Client: The target is a ribosomal protein L7Ae/L30e/S12e/Gadd45 domain-containing protein from Erysipelotrichaceae.

Target sequence: MQDKVVNSIQMAIRAGKTIRGEGLIPSIINGSSKLVIYTSTIGNNSKKKILNKSKTAGIPAFELDELRFNSISNKAASAYGITDQGFAASLIEKLTSDKSTSADFNLSADTEKK

Starting nanobody: QVQLQESGGGLVQAGDSLRLSCAASGRTSGIVLMGWFRQAPGKEREFVAASALSTYYADSVKGRFTISRNNAKNTVYLQMNSLKPEDTAVYYCVASRGFSRDGVRDPDFYDYWGQGTQVTVSS

The predicted pose of the binder on its target:
């Protein structure tokens, strides 16, 4: 079973619709990035900066667990900005999927600390 | 720029069920985290449940409460079963454009709050 979120980010990378590294924060500020995905192991200072700048810019910022994030690419990265509104909208839908809200009650769907 | 409106609160007996709804309006695109906090008289706000990619619950409600979400209606629900007097509180719908696992249980992480709906459980 392939990870639809990871696959969508990989497609955005191949399409040249992502920013990472030193260009990320400027892309949030100037509105080029429409969504930010960052790894759960990102440093606290970087996380606060991404969250604060994304909040000011009015764009979503989403933490992805390390194992899924690391499967996106073999290159070192802590975060991606998605610069295409279409990819961003599709990812947001996948990130907020209501599969846990299908007619089945989910009695065990909590995230425990590690 | 985002407004949250709760409904479904009321007075019930211990053991009863109740379903809360919260409709989001305004600039709702990009809301990635929705959930519920509650506040009993004289107590601090307490995390209840949240929904993003996964669902999260306070230990005190696991197995009794279920959060669900309808993105097409920008609505989040809280199904509360096996209610106890200690569940008595004002229940607040909350939302954020950010998701962080550390932030899910932190009331300061949520930018948008509803006005609250009272739930009272008599014994």
């Amino acid at each position: 079973m392939q990870d639809k979120v990871v696959n969508s980010i990989q497609m955005a990378i191949r399409a040249g619709k992502t920013i990472r590294g030193e260009g990320l924060i400027p892309s949030i500020i100037n509105g080029s990035s429409k969504l930010v995905i960052y790894t759960s192991t990102i440093g606290n200072n970087s996380k606060k900066k991404i969250l604060n700048k994304s909040k000011t810019a009015g764009i979503p910022a989403f933490e992805l667990d390390e194992l899924r994030f690391n499967s996106i690419s073999n290159k070192a990265a802590s975060a991606y900005g998605i610069t295409d509104q279409g990819f961003a909208a599709s990812l947001i839908e996948k990130l907020t999927s209501d599969k846990s809200t299908s007619a089945d009650f989910n009695l065990s769907a909590d995230t425990e600390k590690k | 720029q985002v407004q949250l409106q709760e409904s479904g609160g009321g007075l019930v007996q211990a053991g009863d069920s109740l379903r809360l709804s919260c409709a989001a309006s305004g600039r709702t695109s990009g809301i990635v985290l929705m959930g519920w906090f509650r506040q009993a008289p004289g107590k601090e706000r307490e995390f209840v449940a949240a929904s993003a990619l996964s669902t999260y619950y306070a230990d005190s409600v696991k197995g009794r409460f279920t959060i669900s979400r309808n993105n097409a209606k920008n609505t989040v629900y809280l199904q509360m079963n096996s209610l106890k007097p200690e569940d008595t509180a004002v229940y607040y719908c909350v939302a954020s454009r950010g998701f962080s696992r550390d932030g899910v249980r932190d009331p300061d992480f949520y930018d948008y709050w509803g006005q609250g709906t009272q739930v009272t459980v008599s014994s």

Consultant: The structures and outcomes here are predicted rather than measured, so real binding may differ.

Client: What does L53→F in the nanobody's CDR2 do?

Consultant: It is computed to be strongly unfavorable. L53, numbered sequentially along the chain, rests against target F62 and L95 and shares a backbone hydrogen bond with L95. Phenylalanine leaves no reliably predicted complex, perhaps because its ring is too bulky here.

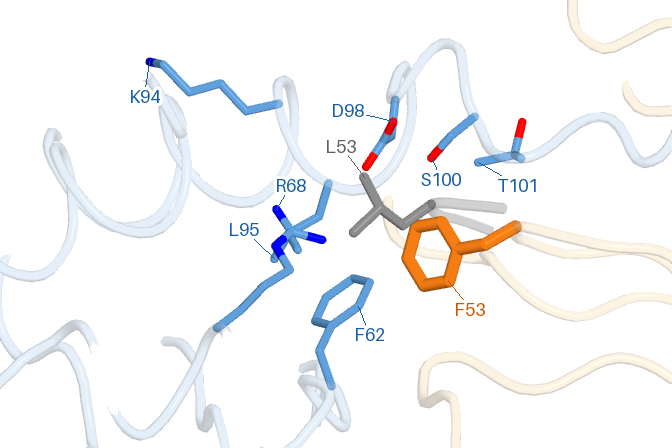
L53→F near target F62 and L95, with the old side chain gray, the new one orange and target residues blue. Each close-up shows one of several predicted models, with close polar atoms joined by dashes; the text goes by what most predictions agree on, which may be fewer bonds.

Client: And Y56→W, also in CDR2?

Consultant: This too is computed to be very unfavorable. Tyrosine only grazes target A109 and D110, yet with tryptophan the nanobody cannot be placed reliably. Such light contacts don't explain that.

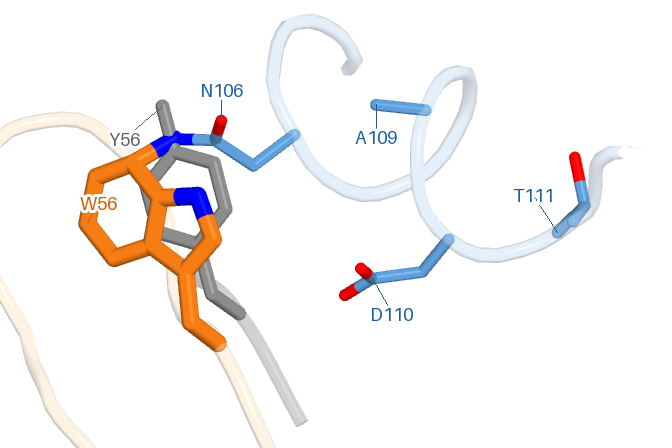
Y56→W near target A109 and D110.

Client: What about G30→K in CDR1 with D102→S in CDR3?

Consultant: The pair comes out strongly unfavorable, so the starting design stays. G30 brushes target P60 and I92, while D102 forms a salt bridge with target K47. No dependable pose remains; crowding or the lost charge could be responsible.

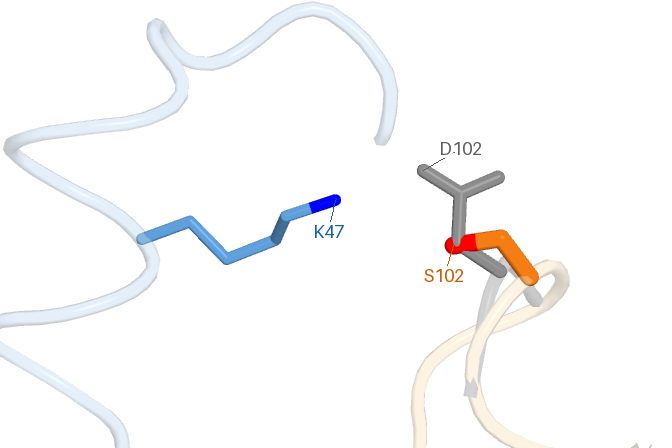
D102→S laid onto the earlier design's pose, beside target K47.

Client: How does S29→F in CDR1 fare?

Consultant: It is computed to be strongly favorable and becomes the best design so far. Serine has no stable contact, whereas phenylalanine lies against Q85, A89 and I92 on a target helix. The nanobody shifts, and its V32 also reaches I92. Covering this largely nonpolar patch probably explains the gain.

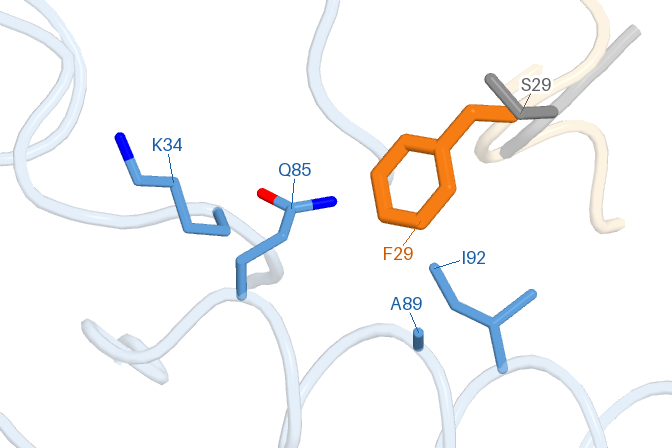
S29→F with target Q85, A89 and I92.

Client: And G30→W next door?

Consultant: The prediction is strongly unfavorable. Tryptophan turns glycine's light touch into packing against target K34, P60 and I92, but binder F29 loses target Q85. Bulk here may disturb the neighboring ring's fit.

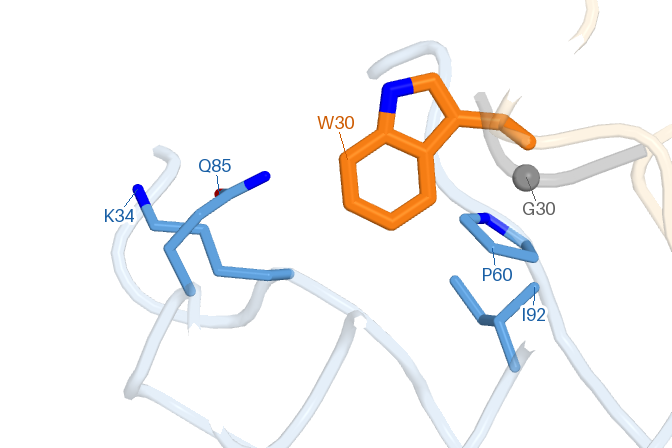
G30→W with target K34, P60, Q85 and I92.

Client: What happens with G98→T in CDR3?

Consultant: This mutation is computed to be favorable and is carried forward. Glycine barely reaches target A61; threonine nestles against target L51 and K55 and hydrogen-bonds to K55. The pose adjusts, and the backbone of binder F109 also bonds to K55. Threonine's methyl and hydroxyl plausibly suit this mixed surface.

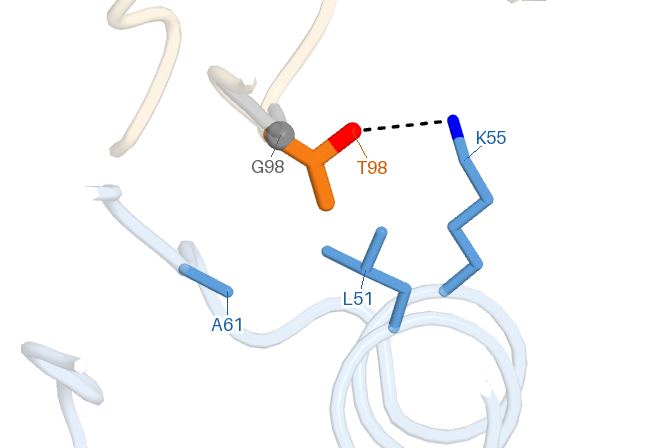
G98→T with target L51, K55 and A61.

Client: And Y57→L in CDR2?

Consultant: It is computed to be neutral and isn't kept. Tyrosine has no lasting contact, and leucine only skims target A109 and D110, although the pose moves.

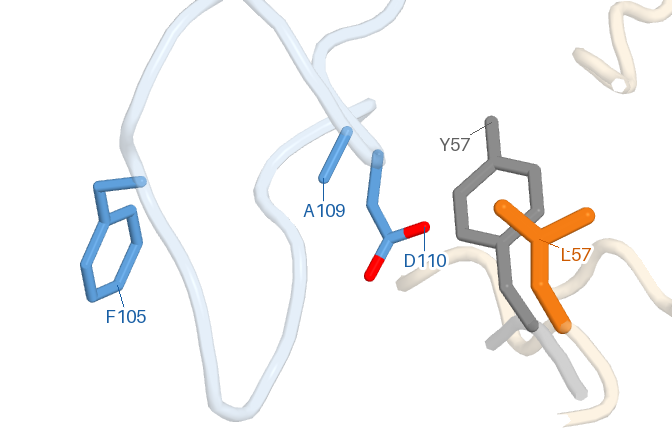
Y57→L near target A109 and D110.

Client: What does S100→T in CDR3 do?

Consultant: The computed effect is neutral, so serine stays. Threonine retains the hydrogen bonds to target K47 and E63, adds one to Y38 and leans on K47. Binder T98 loses its hold on target K55, however, which may cancel the gains.

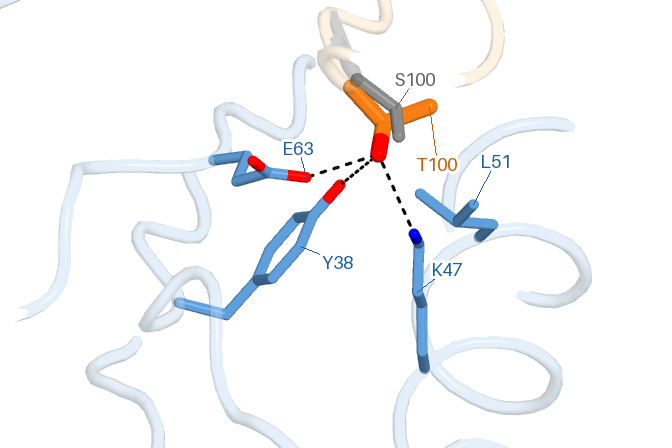
S100→T with target Y38, K47 and E63.

Client: And S100→E?

Consultant: Again the prediction is neutral, and serine stays. Glutamate replaces serine's hydrogen bonds with a salt bridge to target K47 and contact with L51, but sits near the target's negative E63. Binder D102 loses its bridge to K47, and binder T98 loses target K55. Gains and losses seem to balance.

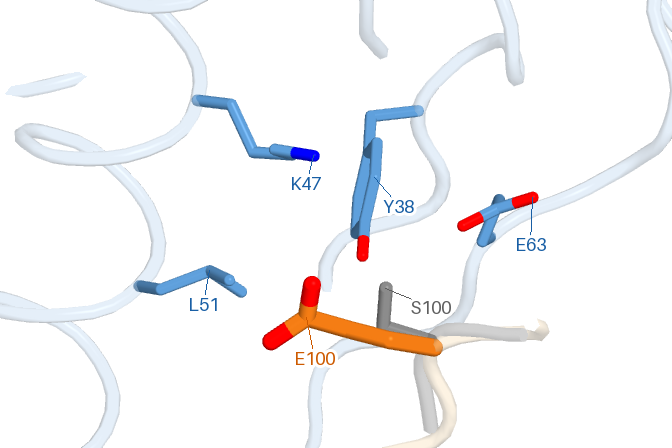
S100→E with target K47, L51 and E63.

Client: How about R97→H in CDR3?

Consultant: That candidate is computed to be unfavorable. The backbone hydrogen bond to target A61 survives, so the cost may be indirect: neighboring T98 lets go of target K55. A new salt bridge from framework K62 to target E112 apparently doesn't compensate.

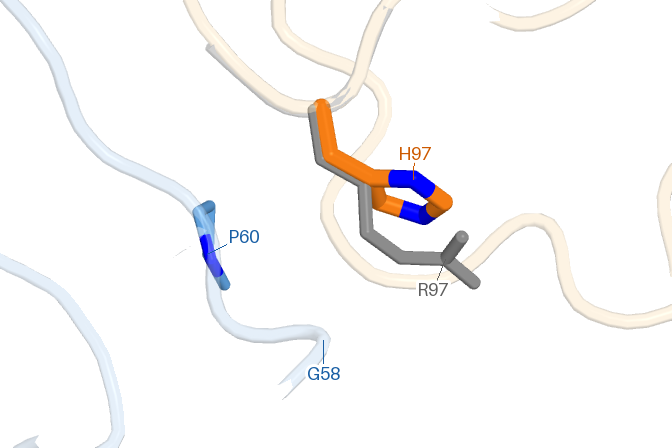
R97→H near target G58 and P60.

Client: What about T55→M in CDR2 with T98→W?

Consultant: Together they are computed to be unfavorable. Binder position 55 makes no steady contact either way. Tryptophan spreads beyond target L51 and K55 onto S54, P60 and A61, trading the K55 hydrogen bond for one to the target's I59 backbone. Binder F109 and D111 also lose their bonds to K55, which may outweigh the extra packing, though neither mutation is isolated.

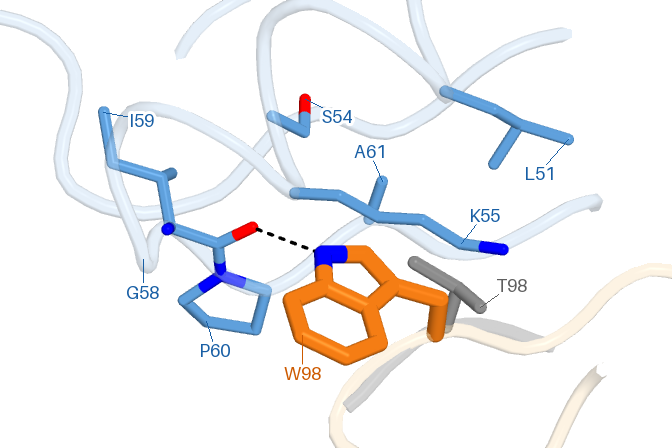
T98→W with target L51, S54, K55, P60 and A61.

Client: And L53→E with D111→N in CDR3?

Consultant: This pair is computed to be favorable, and both join the best design so far. Glutamate gives up target F62, keeps both interactions with L95 and forms a salt bridge with target R68. Asparagine loses aspartate's bridge to target K55, and as the pose shifts, binder T98 and F109 release K55 too. The new charge pair may drive the gain, but the credit can't be separated.

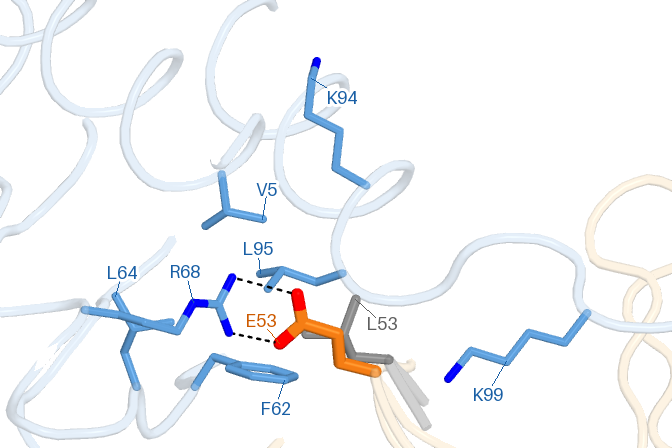
L53→E with target F62, R68 and L95.

Client: What if E53→L is combined with R101→E in CDR3?

Consultant: The computed result is unfavorable. Leucine contacts target F62, L95 and D98 but cannot bridge to R68. Binder E101 keeps the backbone bond to target E63 while bringing two negative charges together. Either change could hurt.

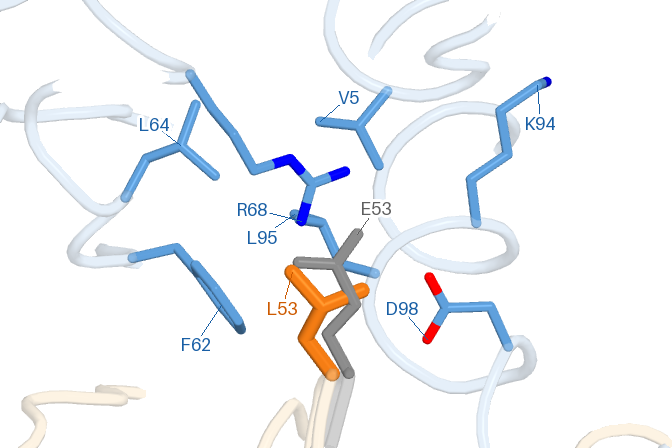
E53→L with target F62, R68, L95 and D98.

Client: How does F99→L in CDR3 turn out?

Consultant: It is computed to be strongly unfavorable. Leucine keeps the backbone bonds to target Y38, A61 and E63 and still touches F62, but no longer lies against E63. Binder A52 loses target F62, and binder S100 loses its bond to E63. The broad aromatic ring probably helps seat both loops.

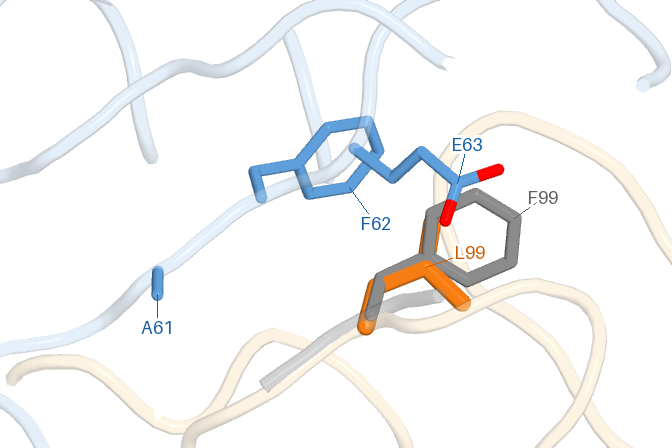
F99→L with target A61, F62 and E63.

Client: And G30→Y with Y56→T?

Consultant: This candidate comes out very unfavorable. Tyrosine presses on target P60, which glycine only brushes; the nanobody shifts, and its T98 loses target L51. Binder position 56 has no stable contact before or after. Bulk at position 30 is again a plausible cause, though Y56→T may contribute.

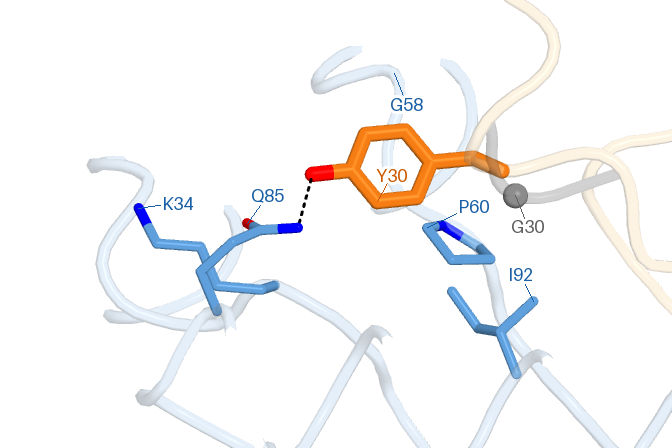
G30→Y near target P60 and I92.

Client: What does R101→P do?

Consultant: It is computed to be neutral, and arginine stays. Proline, which has no backbone NH, replaces the hydrogen bond to target E63 with packing. Binder S100 also settles against E63, perhaps offsetting contacts lost by binder A52 and F99.

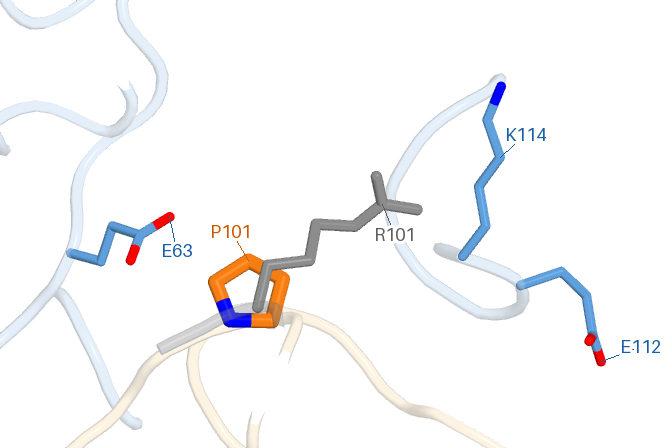
R101→P near target E63.

Client: Which design is best overall?

Consultant: The one carrying S29→F, L53→E, G98→T and D111→N. It is computed to be far more favorable than the start, with a confidently predicted interface.

Its sequence: QVQLQESGGGLVQAGDSLRLSCAASGRTFGIVLMGWFRQAPGKEREFVAASAESTYYADSVKGRFTISRNNAKNTVYLQMNSLKPEDTAVYYCVASRTFSRDGVRDPDFYNYWGQGTQVTVSS

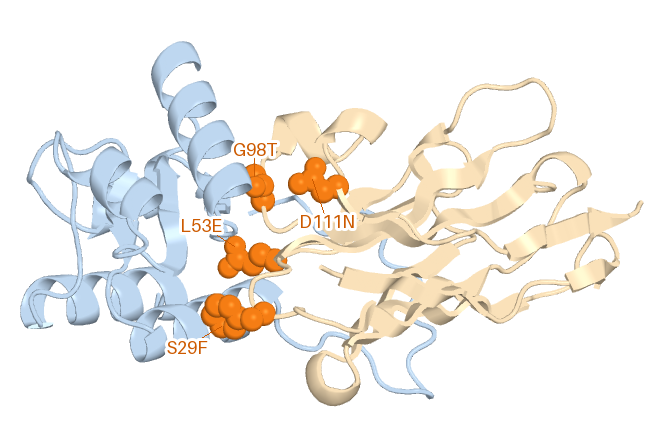
The whole final complex, with the target pale blue, the nanobody pale orange and the changed side chains as orange spheres.

Client: What does this target want from a binder?

Consultant: The predictions favor a CDR3 whose backbone, at positions 97, 99 and 101, pairs with the target strand from A61 to E63, with aromatic F99 against target F62. They favor a compact threonine at 98 beside target L51, while serine, threonine and glutamate serve similarly at 100, near target K47.

On the target's helical surface, they favor an aromatic residue at binder position 29 against A89 and I92, with binder V32, R69 and N71 gathered around target T96. Glutamate at 53 appears to suit target R68, at least alongside binder N111.

They argue against larger replacements for binder G30, phenylalanine at 53, tryptophan at 56, histidine at 97 and leucine at 99. Extra contacts alone don't ensure a better prediction, especially when neighboring residues lose theirs.